Tuning a minibinder against a bacterial acetyltransferase

The target is a predicted acetyltransferase from bacteria.

Target sequence: MNDMLLRAARPYEAAALSELALRSKAHWGYDEAFLERCRAELTLRSDDVTAHRTTVAEIDGHLAGFYSLAGQAPEGELTYLYVEPDHIGSGVGRRLWQHAVDTARALGFERFTLDADPFAEDFYRRMGAVRIGLVPSGSIPGRPLPQLAYRLL

Starting minibinder: MLTKDEQYFILFTAFQILAEKIEDEEELKRLLEAYLAIAKAIGGRMEEYMKRKGRKKYEIRLRQIREAE

The two are predicted to dock like this:
Amino acid sequence: MNDMLLRAARPYEAAALSELALRSKAHWGYDEAFLERCRAELTLRSDDVTAHRTTVAEIDGHLAGFYSLAGQAPEGELTYLYVEPDHIGSGVGRRLWQHAVDTARALGFERFTLDADPFAEDFYRRMGAVRIGLVPSGSIPGRPLPQLAYRLL
Amino acid sequence: MLTKDEQYFILFTAFQILAEKIEDEEELKRLLEAYLAIAKAIGGRMEEYMKRKGRKKYEIRLRQIREAE
Repeated sequence: MNDMLLRAARPYEAAALSELALRSKAHWGYDEAFLERCRAELTLRSDDVTAHRTTVAEIDGHLAGFYSLAGQAPEGELTYLYVEPDHIGSGVGRRLWQHAVDTARALGFERFTLDADPFAEDFYRRMGAVRIGLVPSGSIPGRPLPQLAYRLL
Repeated sequence: MLTKDEQYFILFTAFQILAEKIEDEEELKRLLEAYLAIAKAIGGRMEEYMKRKGRKKYEIRLRQIREAE
């Protein structure tokens, strides 16, 4: 039985969430050198968990995914959204997205932006985000990433 | 003529590469200050986003420098 629970992340979960993010990114077939360059940006600190409103999805007592939503009204940034590889394609990402949108609306955000991994852009577009440009990767010098926005108005 | 997006791409990429080579905290701070000043001069819709992105990269590098001691 798969009961999905969405709850606030605990600050002490930062290391586990960091490793989940790395496993999730590795799912797309990136090699180890690439993933090592990404590690610094995918490493959450306990302070960041709370400050960026981090929410986890839990299935049968195990972390299945998480997101972080930063910023103050009227604008936010979805800084993380990662799903455990075993749960990719099972609806966890959609549930996390909807929870992030509901949270942003309750906080009075008019929109939030995100830097999308190219492999994830189609997911965000299906959720209703629109590409607004290209931004440089924070991990890989010279690599462009799609920047997307979601409007709550 | 470079678009604002192209200017930001070059600015951030240069900042990224230089920050990884800097081991002195004061030198890193001066690099961030230059980055923020150039971002202000470029302006446009991405100004605040790119300032946040630069500050985030600065903080990551600063922590690495401090942890290496």

All structures and binding effects described here come from a prediction model, not from experiments.

What happens when the binder takes T13V and K53R together? T13 grazes the target's P141 and G142, while K53 forms a salt bridge with target D115, rests on P136 and hydrogen bonds to its backbone. Predicted affinity is essentially unchanged, so the starting design remains the running best. V13 makes only glancing contacts, and R53 keeps both polar interactions, suggesting that either positive side chain can supply them.

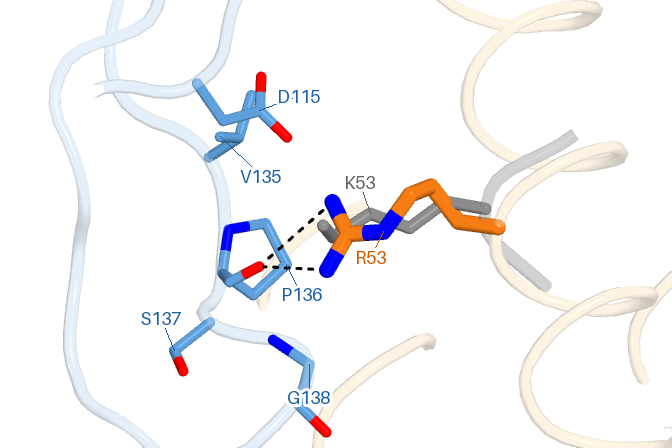
K53R beside target D115 and P136, with the old side chain gray, the new one orange and target residues blue. The close-ups each come from a single predicted structure, whose polar contacts are dashed; only those that persist from model to model count as bonds in the text.

What does E20A do? The binder's E20, on helix 1, has no lasting contact with the target. The mutant ranks about level and is not kept. Alanine makes no steady contact either, so this position probably contributes little.

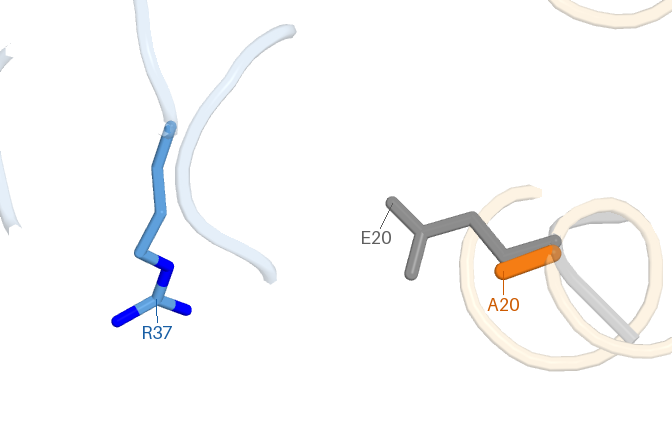
E20A and the target's R37.

How does Q16E fare? The binder's Q16 lies against a target loop, touching P141 and hydrogen bonding to the backbone of S137 and G138. Predicted affinity falls sharply, and the model finds no reliable pose. Glutamate has nearly the same shape, so the likely problem is a negative charge beside backbone oxygens.

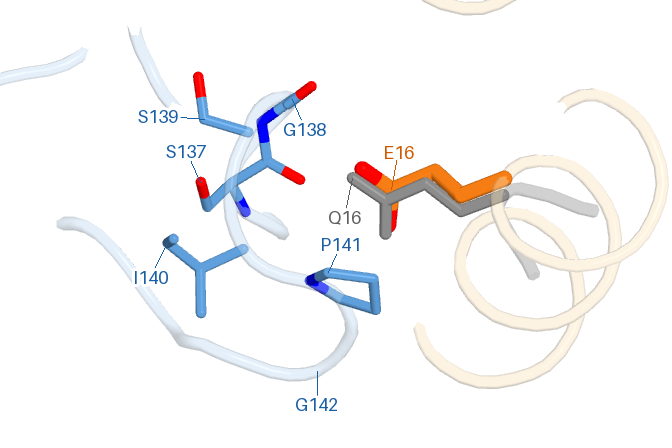
Q16E at the target loop from S137 to G142.

And Q16P, replacing the same glutamine on that loop? This is predicted to impair binding severely, again leaving the binder's placement uncertain. Proline has little reach and may also distort helix 1.

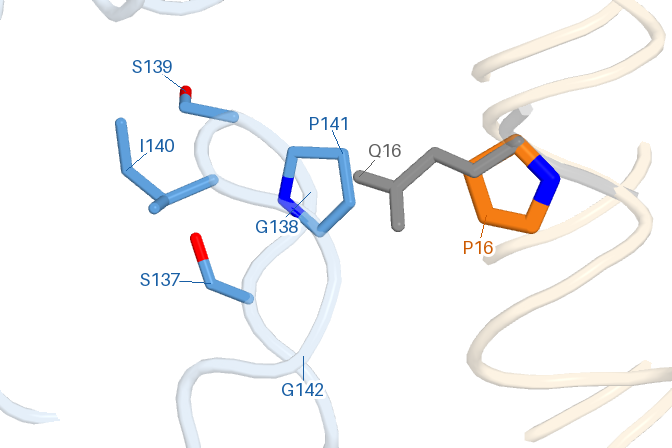
Q16P laid onto the earlier pose, beside target residues S137 to G142.

What about R52Y, on binder helix 3? R52 only brushes the target's E77. The mutant ranks lower. Tyrosine packs against E77, but a neutral ring plausibly suits this acidic neighbor less well than a positive charge does.

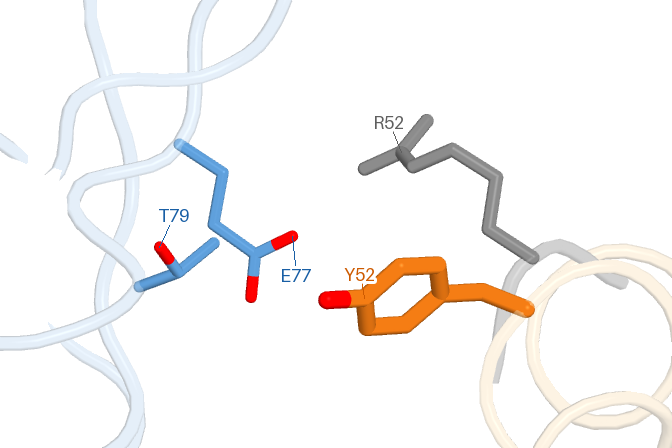
R52Y near the target's E77 and T79.

What comes of pairing Q16E with K53F? Q16 hydrogen bonds to the target's S137 and G138, and K53 engages its D115 and P136. The pair comes out far behind in the prediction, with no trustworthy pose. Q16E did that alone, so we learn little about phenylalanine at 53.

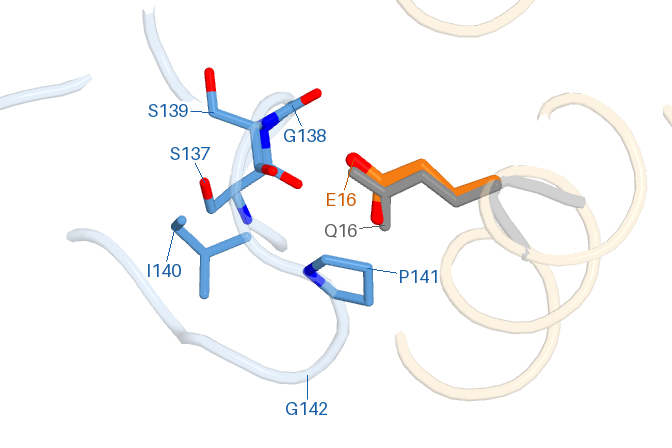
Q16E laid onto the earlier pose, with the target loop from S137 to G142.

How does Q16M compare? Once more the replaced residue is the glutamine that touches target P141 and bonds to the loop backbone. Methionine is predicted to improve binding, and this mutant becomes the running best. M16 gives up the hydrogen bonds and packs against the target's G138, S139 and P141. A flexible, uncharged side chain that fits the loop apparently matters more than those bonds.

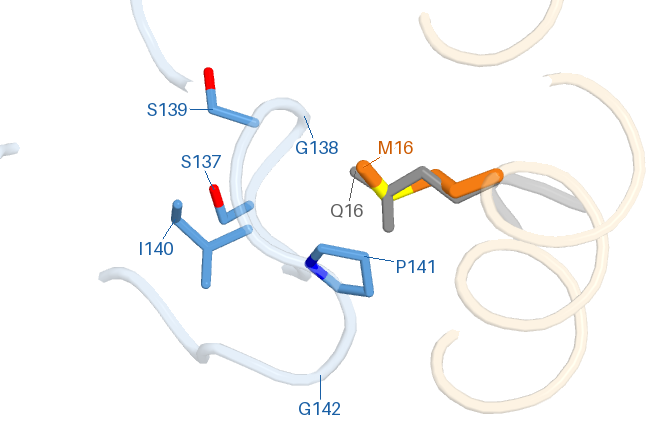
Q16M against the target's G138, S139 and P141.

With M16 in place, what do K53R and I60V do? K53 holds the target's D115 and P136, and I60 sits against its A40. Predicted affinity falls, and neither replacement is kept. R53 preserves the salt bridge and backbone bond, while the shorter V60 loses steady contact. Both stop packing where their predecessors did, and although K53R's neutral showing alongside T13V points toward valine, the two effects are not separated.

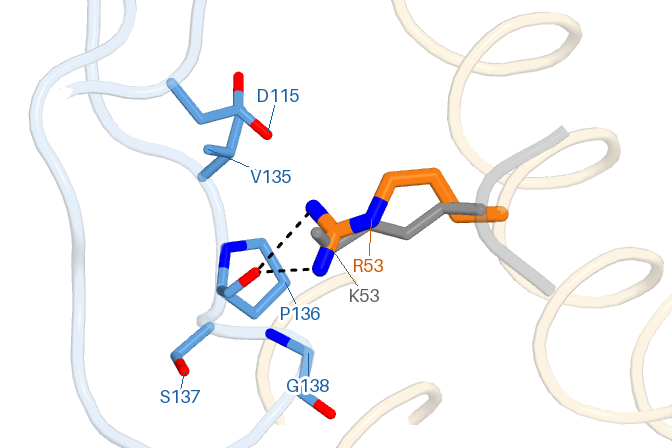
K53R with the target's D115 and P136.

What is the effect of F9S with K56E? The binder's F9 nestles among target V135, P136, G142 and P144, while K56 skims E41 and Y80. The mutant ranks far lower and has no dependable pose. Serine removes a large hydrophobic surface, and glutamate puts a negative charge near target E41. Either could be responsible.

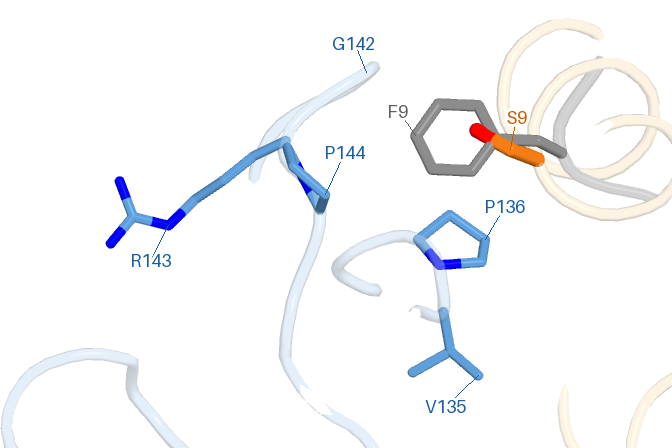
F9S among the target's V135, P136, G142 and P144.

How about F9Y with T13R? F9 occupies that same nonpolar patch, and T13 now rests on the target's P141. The combination is expected to reduce affinity greatly, and the model cannot place the binder with confidence. The added hydroxyl or the bulky, charged arginine may crowd the loop, but neither is tested alone.

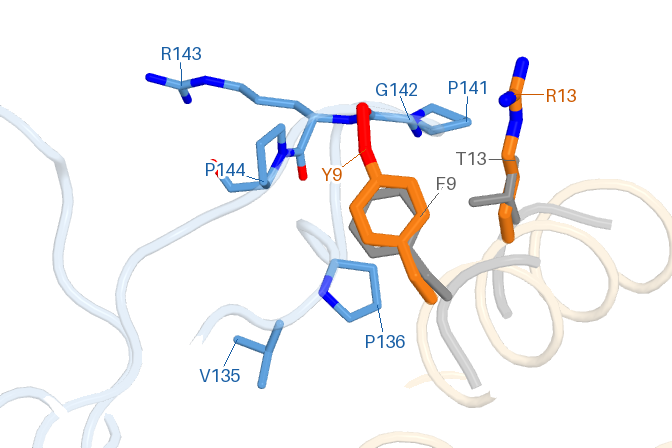
F9Y and T13R beside the target's V135, P136 and P141 to P144.

What does I60R bring? The binder's I60 touches the target's A40, with acidic E41 next door. The mutant comes out behind in the prediction. Yet R60 packs on both residues and forms a salt bridge with E41, and binder K56 gains another with target E77. These contacts do not explain the drop.

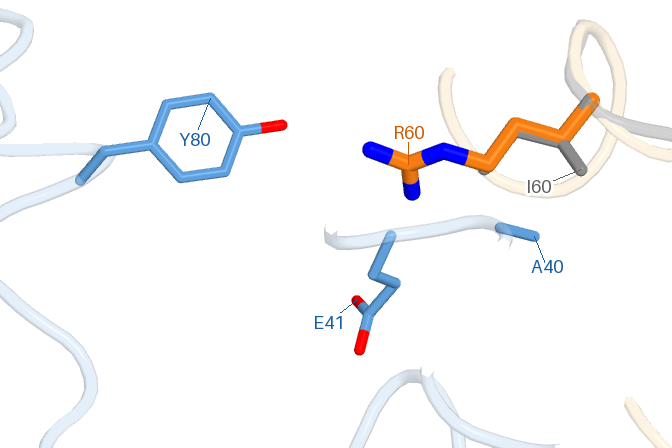
I60R near the target's A40, E41 and Y80.

Where do F12M and K56R lead? F12 lies on the target's P136 and G138, and K56 is just within reach of E41 and Y80. Predicted affinity declines. M12 retains only P136, R56 hydrogen bonds to Y80, and the binder shifts. Its R45 and K53 gain polar contacts with target Q147 and E77, respectively, but its M16, Y49 and M50 each lose some packing. That trade may be unfavorable, though it cannot be pinned on one replacement.

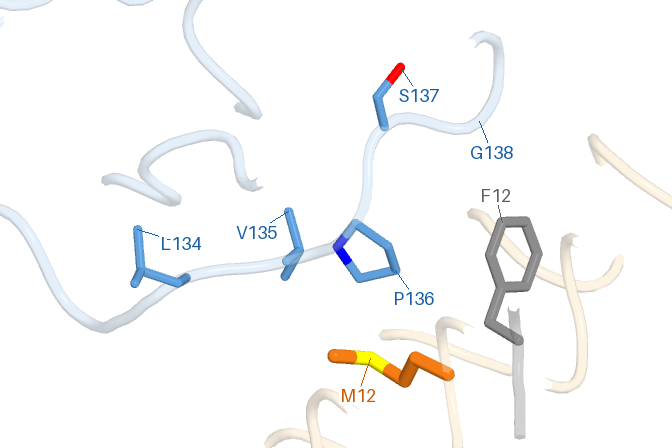
F12M beside the target's P136 and G138.

What happens with Y49R? The binder's Y49 hydrogen bonds to target D115 and packs against both D115 and V135. The replacement is predicted to impair binding. R49 forms salt bridges with the target's E77 and D115 but loses the packing, suggesting that the ring's fit is worth more than extra charge pairing.

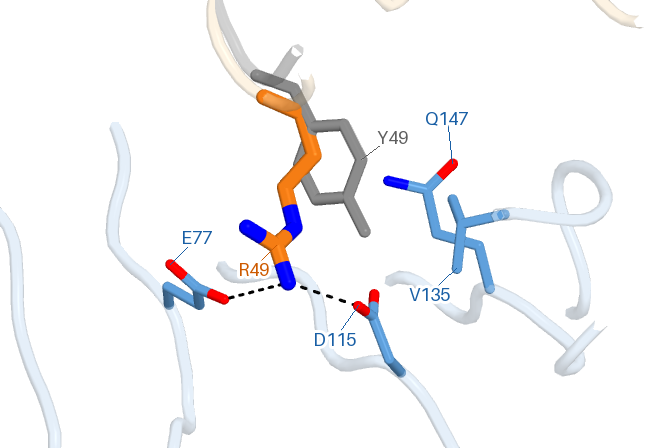
Y49R among the target's E77, D115, V135 and Q147.

And M50Y, one position along? The binder's M50 leans on the target's P136. Predicted affinity rises, and Y50 joins M16 in the running best. Tyrosine packs on the same proline, and binder I17 regains a contact with target P141. Aromatic rings often stack well on proline, which may account for the gain.

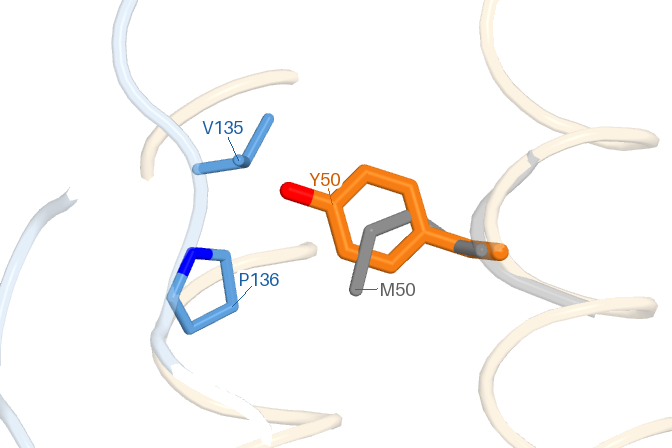
M50Y with the target's V135 and P136.

How does I60R behave in this new background? Here I60 rests against the target's E41. The mutant ranks far lower than the running best. R60 touches E41 without a salt bridge. Binder K56 pairs with target E77, while R52 loses its own bridge to E77 and K57 loses its bond to the target's G138 backbone. Arginine may unsettle this already positive helix, though the contacts leave the size of the drop unclear.

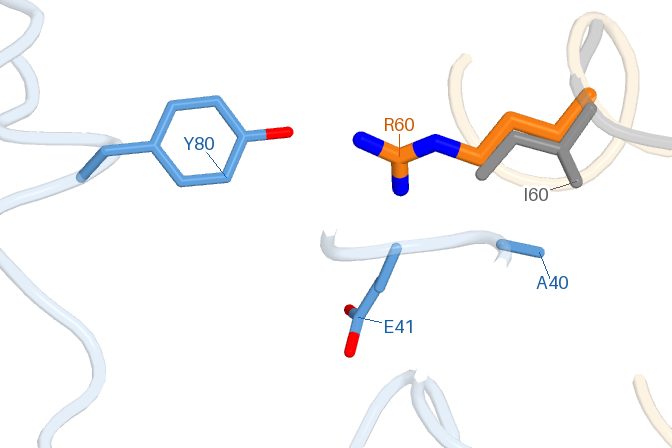
I60R alongside the target's A40, E41 and Y80.

What do M46K and K57F do together? M46, in a binder loop, lightly touches the target's V135 and Q147, while K57 hydrogen bonds to the backbone of its G138. The pair is expected to enhance affinity and becomes the running best. K46 forms a hydrogen bond with Q147, whereas F57 merely grazes G138. The new bond is a plausible contributor, but neither replacement can be credited alone.

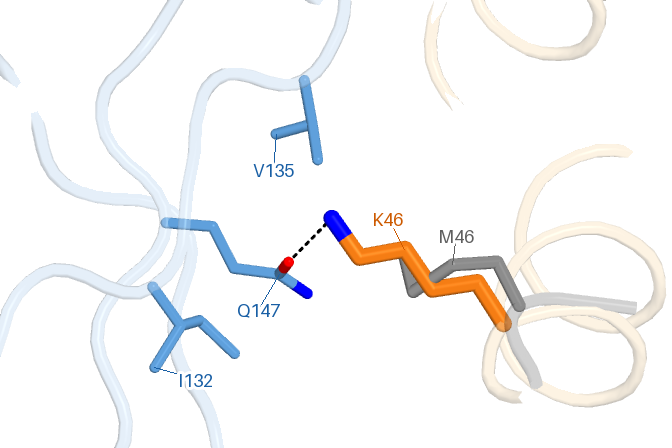
M46K near the target's I132, V135 and Q147.

The overall best design carries Q16M, M46K, M50Y and K57F. It ranks far higher than the start in predicted binding, with a confidently modelled interface.

Final sequence: MLTKDEQYFILFTAFMILAEKIEDEEELKRLLEAYLAIAKAIGGRKEEYYKRKGRKFYEIRLRQIREAE

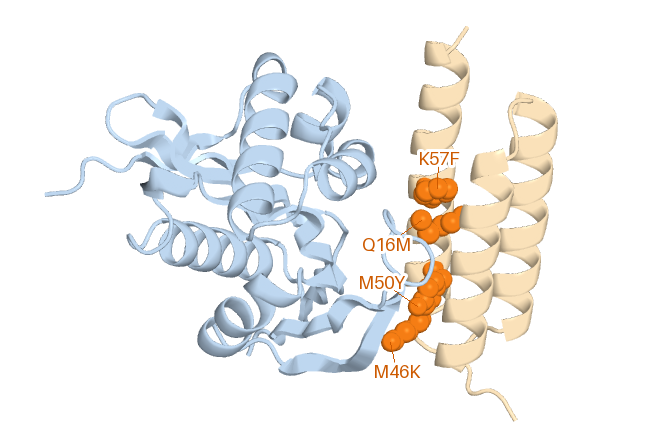
The final complex, with the target pale blue, the binder pale orange and the changed side chains as orange spheres.

The predictions favor a binder that covers the target's V135 to P144 stretch with close-fitting, uncharged side chains. That means methionine at binder position 16 and tyrosine at 50, along with F9, F12 and T13, although those three were changed only in pairs. At the target's acidic D115 and E77, they favor tyrosine at binder position 49 for both packing and hydrogen bonding, a positive side chain at 53, and arginine over tyrosine at 52. Isoleucine suits position 60, against target A40 and E41, and K46 with F57 is favored as a pair.

The predictions argue against glutamate or proline at binder position 16, arginine at 49 or 60, and the paired replacements that remove F9 or F12. On this target, a new salt bridge does not by itself mean stronger predicted binding, and preserving snug packing appears to be the better guide.